The target was N-formylglutamate deformylase from Gammaproteobacteria, or possibly one domain of it: MEIDDAIFLAQFRDQTLAAGHFDHRGHLRIAWLYLGRYPLREACDRVCAGIRSLAIALGARDKFHHTVSEALVRIMAGRMKSGDGSDFASFLAANADLLSDARGLLAHHYSDECLNSAEARSRWVEPDLVPLD

The starting design was a 93-residue minibinder: QKVTKEELLAYARAAANSDSDPEAKKEFYRKLREFLEENDLLLSEEELQRVSIAVEFFFWYEKFKGGDSGSDDEFFQMIQDIIDSLLERRDSQ

In silico complex, binder last:
Amino acid sequence: MEIDDAIFLAQFRDQTLAAGHFDHRGHLRIAWLYLGRYPLREACDRVCAGIRSLAIALGARDKFHHTVSEALVRIMAGRMKSGDGSDFASFLAANADLLSDARGLLAHHYSDECLNSAEARSRWVEPDLVPLD
Amino acid sequence: QKVTKEELLAYARAAANSDSDPEAKKEFYRKLREFLEENDLLLSEEELQRVSIAVEFFFWYEKFKGGDSGSDDEFFQMIQDIIDSLLERRDSQ
Repeated sequence: MEIDDAIFLAQFRDQTLAAGHFDHRGHLRIAWLYLGRYPLREACDRVCAGIRSLAIALGARDKFHHTVSEALVRIMAGRMKSGDGSDFASFLAANADLLSDARGLLAHHYSDECLNSAEARSRWVEPDLVPLD
Repeated sequence: QKVTKEELLAYARAAANSDSDPEAKKEFYRKLREFLEENDLLLSEEELQRVSIAVEFFFWYEKFKGGDSGSDDEFFQMIQDIIDSLLERRDSQ
């Protein structure tokens, strides 16, 4: 049973979200909820700022990757335009590759060299392969 | 014999590579607790929660890092750094 969306977001913002809710599925859920509440640019900013703040608070700042975080939000936004599913679970079922092959999705847009760069880790870097739409 | 660093890393790799197997991740966290206890690093549930979130960041980052299998040392160093930070905070109270 998933916790309520409003509680989930509040716990993310307050940095009280339990670790069991902060796996890859949880990262996608954060993006989904912000995209449902804000325009794309603002959703990207809020998701990235929140994850970055949490990483800093945990002494894990070097494990925050800005370009990956933002690219996943942008990919998800494109998928949501197609009207797949009315809730997060239905959306993931229709877009299972976001969960099972997220690296492959990013590899379509970014070379390993680009994604592993210091620039991509610290700020938004445009794809060097296929543009995001 | 006690849980070794190498054994813990093997469980971490299994958990990181098993997106569809929640049991692999549960097994990793069980081994992490054993490792901490055997090295006299007894953390509160709140401290374990913070370590666990940091580990989830590491798993997430490694999913996307690409190309480099040398992250075992980074993983262990990250865990050690976080534990040290938590223990420092506790000792300063």

The site was mostly helical. It offered one nonpolar patch around F22, I51, L54 and L58, another around V68, L72, A102 and L106, and polar residues including D23, H24, K63 and R121. The binder laid its third helix across it. All structures and outcomes here were computed, and none was checked by experiment. Each mutant was compared with the reference, the best design up to that point.

We began with F57M, F58Y and W60S, and predicted binding worsened sharply. Binder F57 had sat in the target's F22 patch, F58 against target K63, and W60 among target H24, H27, V68 and L72. The mutant could not be placed reliably, perhaps because so much aromatic surface went at once.

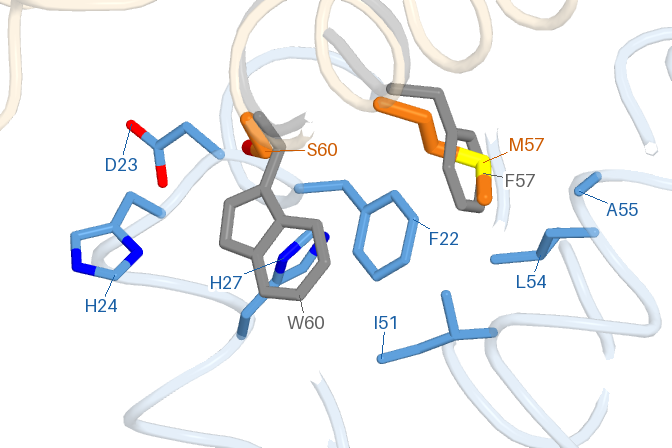
F57M and W60S near target F22, H24, H27 and L54, with old side chains gray, new ones orange and target residues blue, as in every close-up. Here and below, any dashes link polar atoms that lie close in one sampled model; the text goes by what most predictions agree on, which may be fewer bonds.

With E56K, F64I and K65Q, the model expected the target to be held more weakly. Binder K56 hydrogen-bonded to the target's A19 backbone, and Q65 to target N116. But binder F64 had reached target H24, V68, L72, A102, R103 and L106, while isoleucine kept only V68 and L106, a loss that may have outweighed the new bonds.

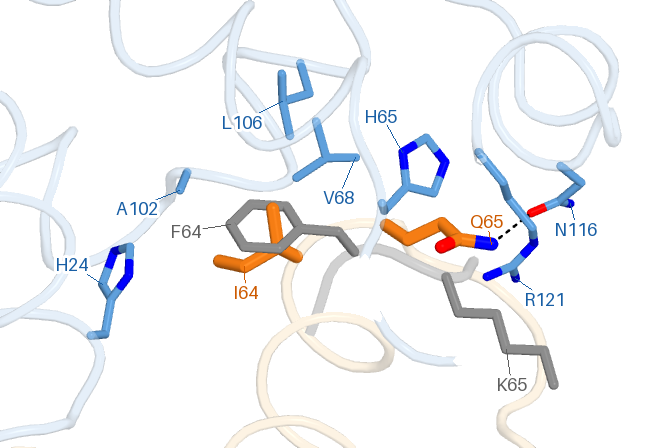
F64I and K65Q near target V68, L106 and N116.

Y61D alone was predicted to strengthen binding. The tyrosine had touched target K63 and H65 and hydrogen-bonded to R121. Aspartate stayed against K63 and formed a salt bridge with R121. A negative charge probably suited these basic neighbours, even though binder W60 lost its hydrogen bond to target H24. This became the reference.

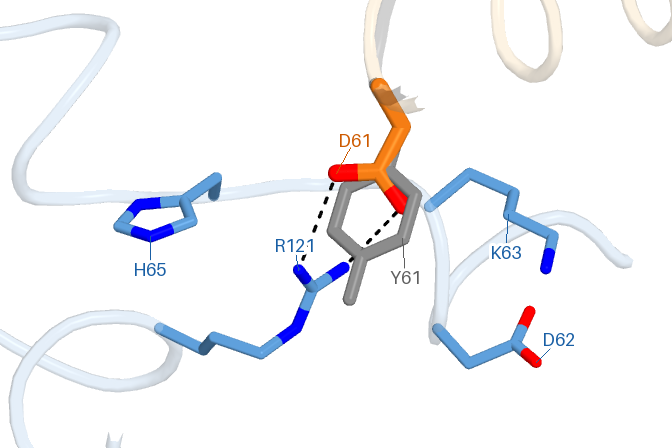
Y61D near target K63, H65 and R121.

The mutant F58W, F64N and M78W behaved in the model as a compromised binder. Both tryptophans rested against target K63, but binder N64 retained only target V68. A small polar amide was probably a poor match for that greasy surface.

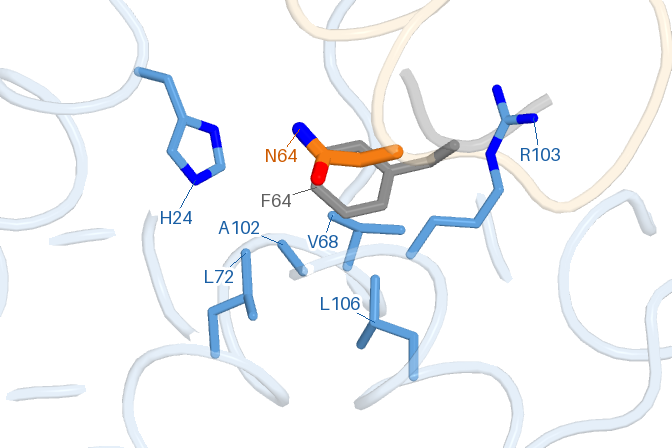
F64N near target V68, L72 and L106.

K25L, F57W and F58W seemed to diminish predicted affinity greatly, and no dependable complex emerged. Binder K25 and F58 had only grazed the target, whereas F57 was nestled in its F22 patch, where tryptophan may have been too bulky.

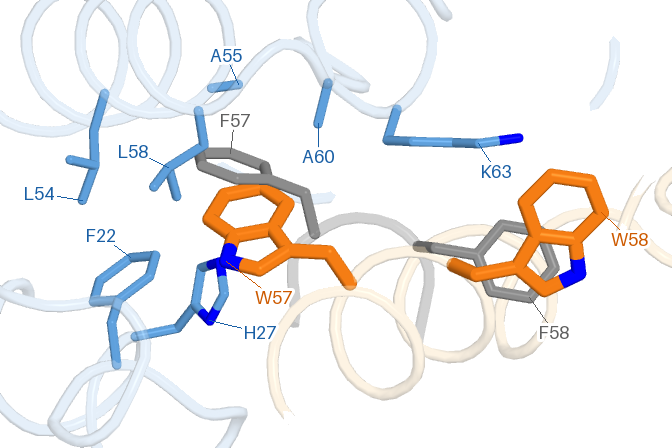
F57W and F58W near target F22, L54 and K63.

Against I53F, E56D and F57Y, the reference was predicted to be much the better binder. Binder F53 traded target A19 for L54, and D56 bonded to the target's G20 backbone. Binder Y57 left target L54 and A55 and bonded to the backbone of target K63 and H65, suggesting that its hydroxyl drew the ring toward polar partners.

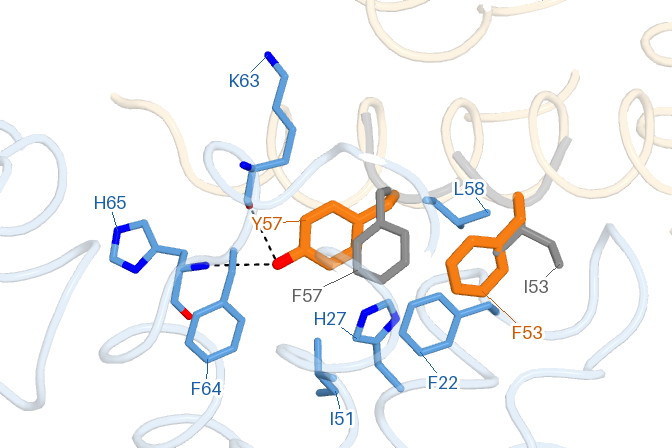
F57Y and I53F near target F22, L58, K63 and H65.

With K25Q, I53R and F58H, computed binding fell steeply, and the binder's placement became uncertain. Binder I53 had lain against target A19, F22 and L58, where a charged arginine would plausibly be costly to bury.

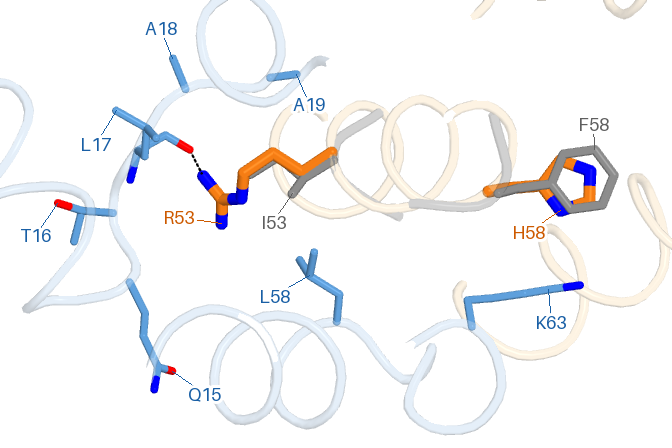
I53R and F58H near target A19, L58 and K63.

A16N, S18P and I53L were expected to hold the target more tightly, and all were carried forward. Binder L53 kept the same partners, target A19, F22 and L58. Binder P18 merely brushed target L99 and S100, and N16 made no lasting contact. The contacts did not explain the gain.

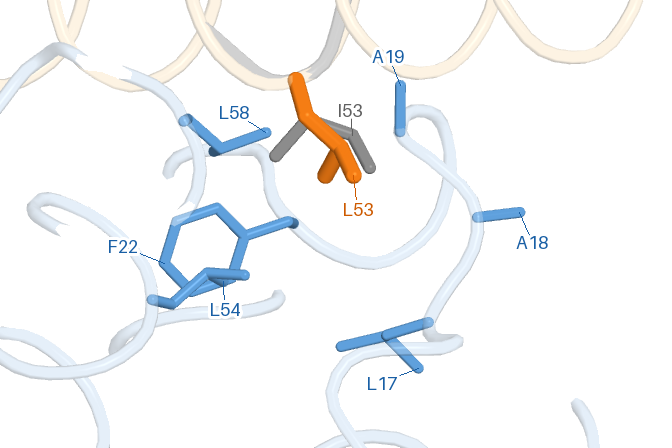
I53L near target A19, F22 and L58.

F57V, F58V and W60F were predicted to leave binding about unchanged, so the reference stayed. Binder F60 met target H24, H27 and L72 just as tryptophan had, and V58 still touched target K63. Binder V57 kept target F22 and gained K63, but lost the rest of the patch. Smaller nonpolar residues were apparently tolerated, at least together.

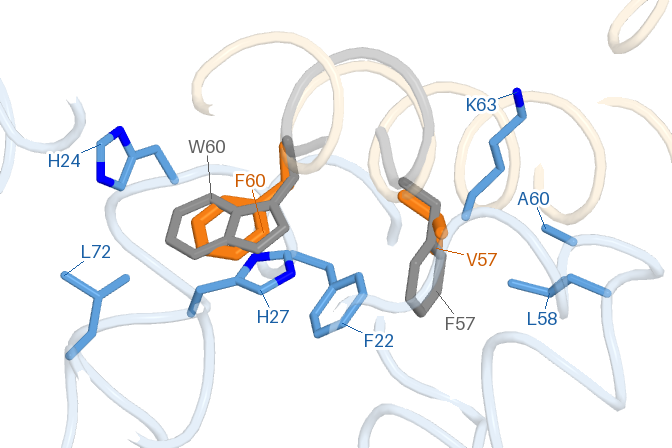
F57V and W60F near target F22, H24, H27 and L72.

E56L, F57R and G66L gave a severely compromised binder in the model, with no trustworthy arrangement. Binder E56 had lain beside target F22 and D23, and G66 had hardly met the target. Arginine at 57, bringing charge to a nonpolar patch, was a plausible cause.

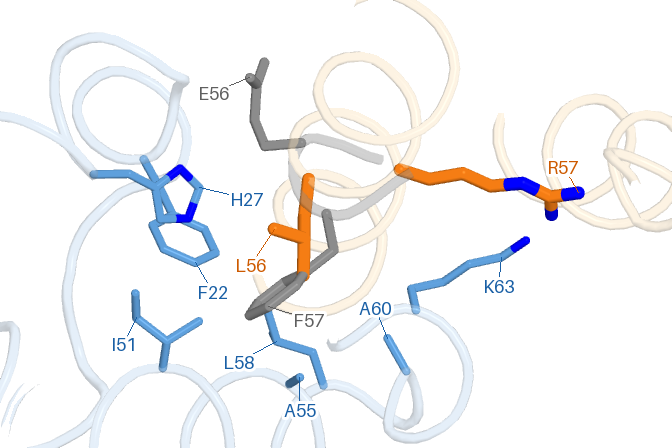
F57R and E56L near target F22, I51 and L58.

A54G, F57Y and M78R seemed to cut predicted affinity heavily. Binder Y57 again bonded to the target's K63 backbone, leaving I51, L54 and L58. Binder R78 formed a salt bridge with target D62 but approached the like charge of target K63. Glycine at 54 added no contact and may have loosened the helix.

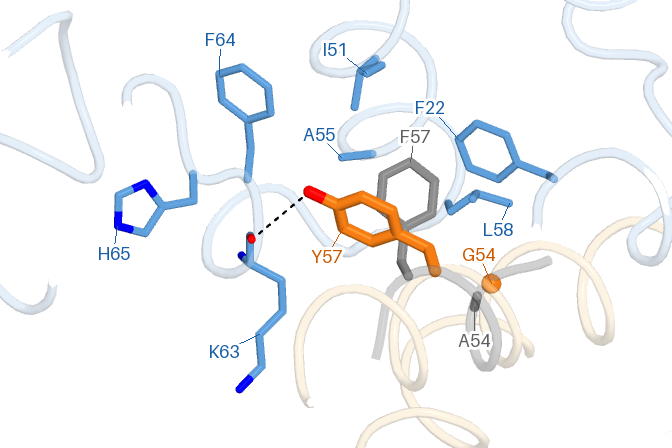
F57Y and A54G near target F22, L58 and K63.

The reference was predicted to far outperform E56M, D61M and K63H. Binder M56 shifted to target A19, and H63 lost target H24. Binder M61 lay against target K63, F64 and H65, but the salt bridge to R121 was gone, and nonpolar contact probably could not replace it.

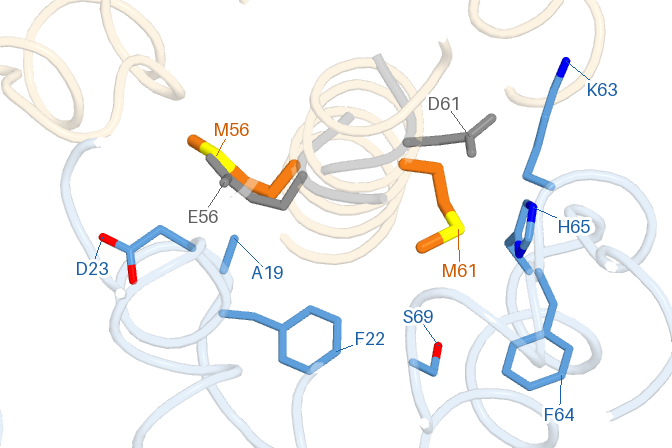
D61M and E56M near target A19, K63 and H65.

With D61Q, F64D and E74Y, modelled binding worsened drastically, leaving no credible complex. These mutations removed the binder's salt bridges to target R121 and K63 and put a charge where a ring had met target V68 and L106. Any of these could have contributed.

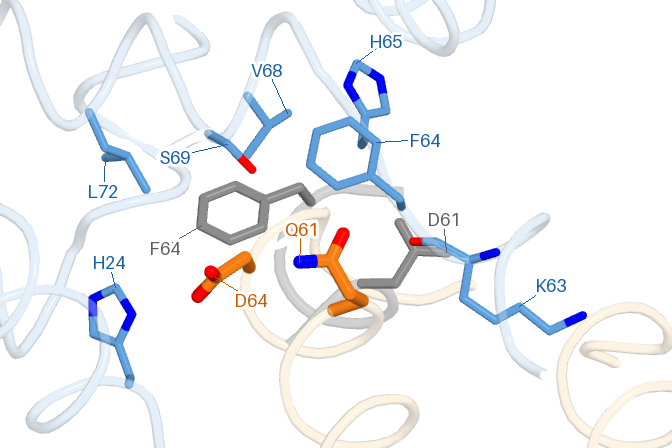
F64D and D61Q near target K63, V68 and L72.

R50W, K63A and F64L were expected to hold the target far more weakly, and the binder shifted position. Its W50 gave up a hydrogen bond to the target's A57 backbone and spread over target A18, A19, F22, L54 and L58. Binder A63 moved from target H24 to R103, and L64 left its nonpolar patch, making only a backbone bond to target N116.

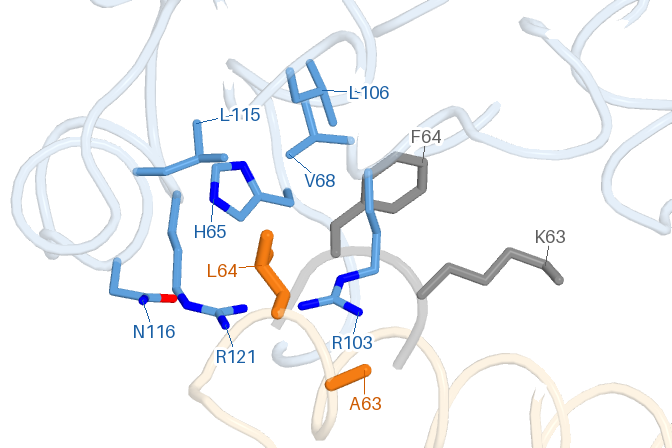
F64L and K63A near target R103, L106 and N116.

F64I alone was predicted to weaken binding greatly. The isoleucine held target V68 and L106 but lost L72, A102 and R103. Here the mutation was isolated, and being hydrophobic was not enough. The patch seemed to need the reach of the flat ring.

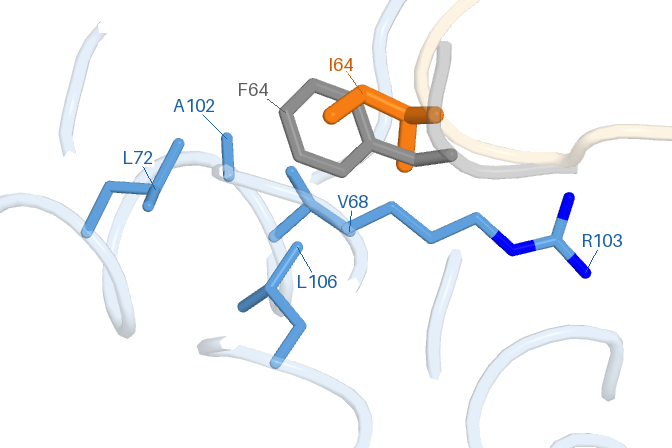
F64I near target V68, L72, A102, R103 and L106.

L53N, D61N and F64L made a much poorer binder in the calculation, one that could not be docked convincingly. The mutant turned position 53 polar, removed the charge facing target R121 and shortened position 64, so the effects could not be separated.

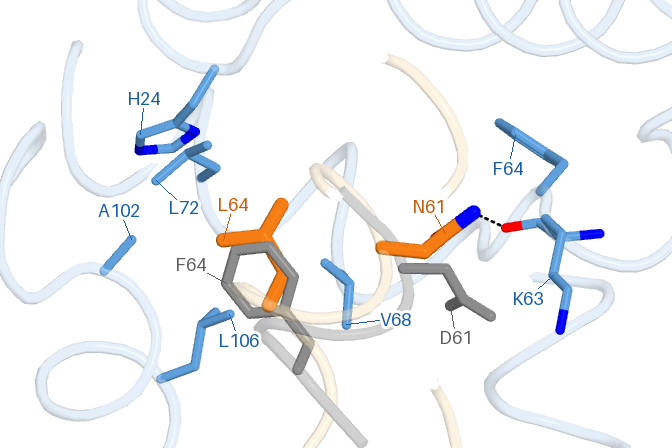
F64L and D61N near target K63, V68 and L106.

R50N, K63D and F64M seemed to lower predicted affinity sharply. Binder N50 lost the bond to the target's A57 backbone, and D63 lost target H24. Binder M64 reached only target V68 and A102, consistent with a flexible chain covering less than the ring.

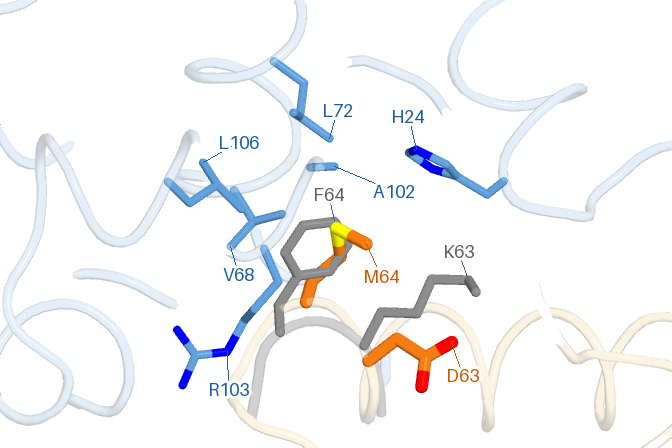
F64M and K63D near target H24, V68 and A102.

Against L53W, E56K and F57Y, the reference remained by far the better predicted binder. All three replaced residues had touched target F22, and added bulk there may explain why the model found no settled fit.

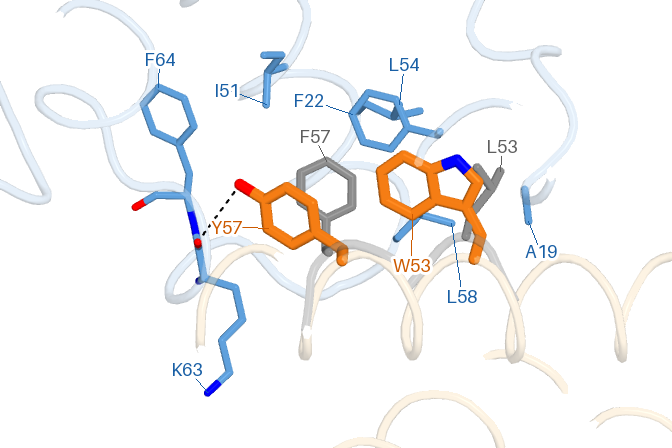
F57Y and L53W near target A19, F22 and L58.

With S52L, E56S and D68E, predicted binding improved, and all three were kept. Binder L52 settled against target A19, which serine had only skimmed. Binder S56 hydrogen-bonded to the target's F22 backbone, while E68 stayed clear of the target. Binder K25 gained a salt bridge with target D23. Removing a glutamate beside that aspartate may have eased repulsion, though no mutation was tested alone.

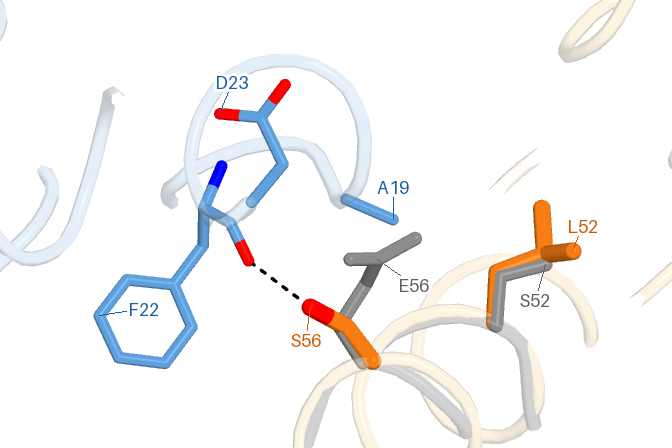
E56S and S52L near target A19, F22 and D23.

That mutant was the best overall, predicted to bind far better than the start through a confidently modelled interface. It carried A16N, S18P, S52L, I53L, E56S, Y61D and D68E: QKVTKEELLAYARAANNPDSDPEAKKEFYRKLREFLEENDLLLSEEELQRVLLAVSFFFWDEKFKGGESGSDDEFFQMIQDIIDSLLERRDSQ

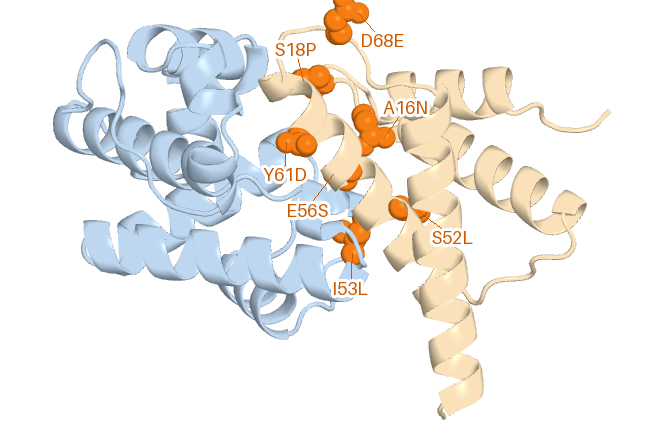
The final complex, with the target pale blue, the binder pale orange and side chains that differ from the start as orange spheres.

So what did this target want? The predictions favored phenylalanine at binder position 64, spanning the target's V68, L72 and L106 patch, and aspartate at 61, facing target R121. These had the clearest support, from single mutations. They also favored leucines at 52 and 53 by target A19, a small polar serine at 56, and an aromatic at 60 against target H24 and H27. Position 57 suited phenylalanine, with valine tolerated in one combination. Around this core, binder K25 and E74 paired with target D23 and K63, and binder R50 bonded to the target's backbone.

The predictions disfavored every replacement tried for the ring at 64. On the evidence of combined mutations, they also argued against losing the charge at 61, against polar, charged or bulky aromatic residues at 53, and against tyrosine, tryptophan or arginine at 57.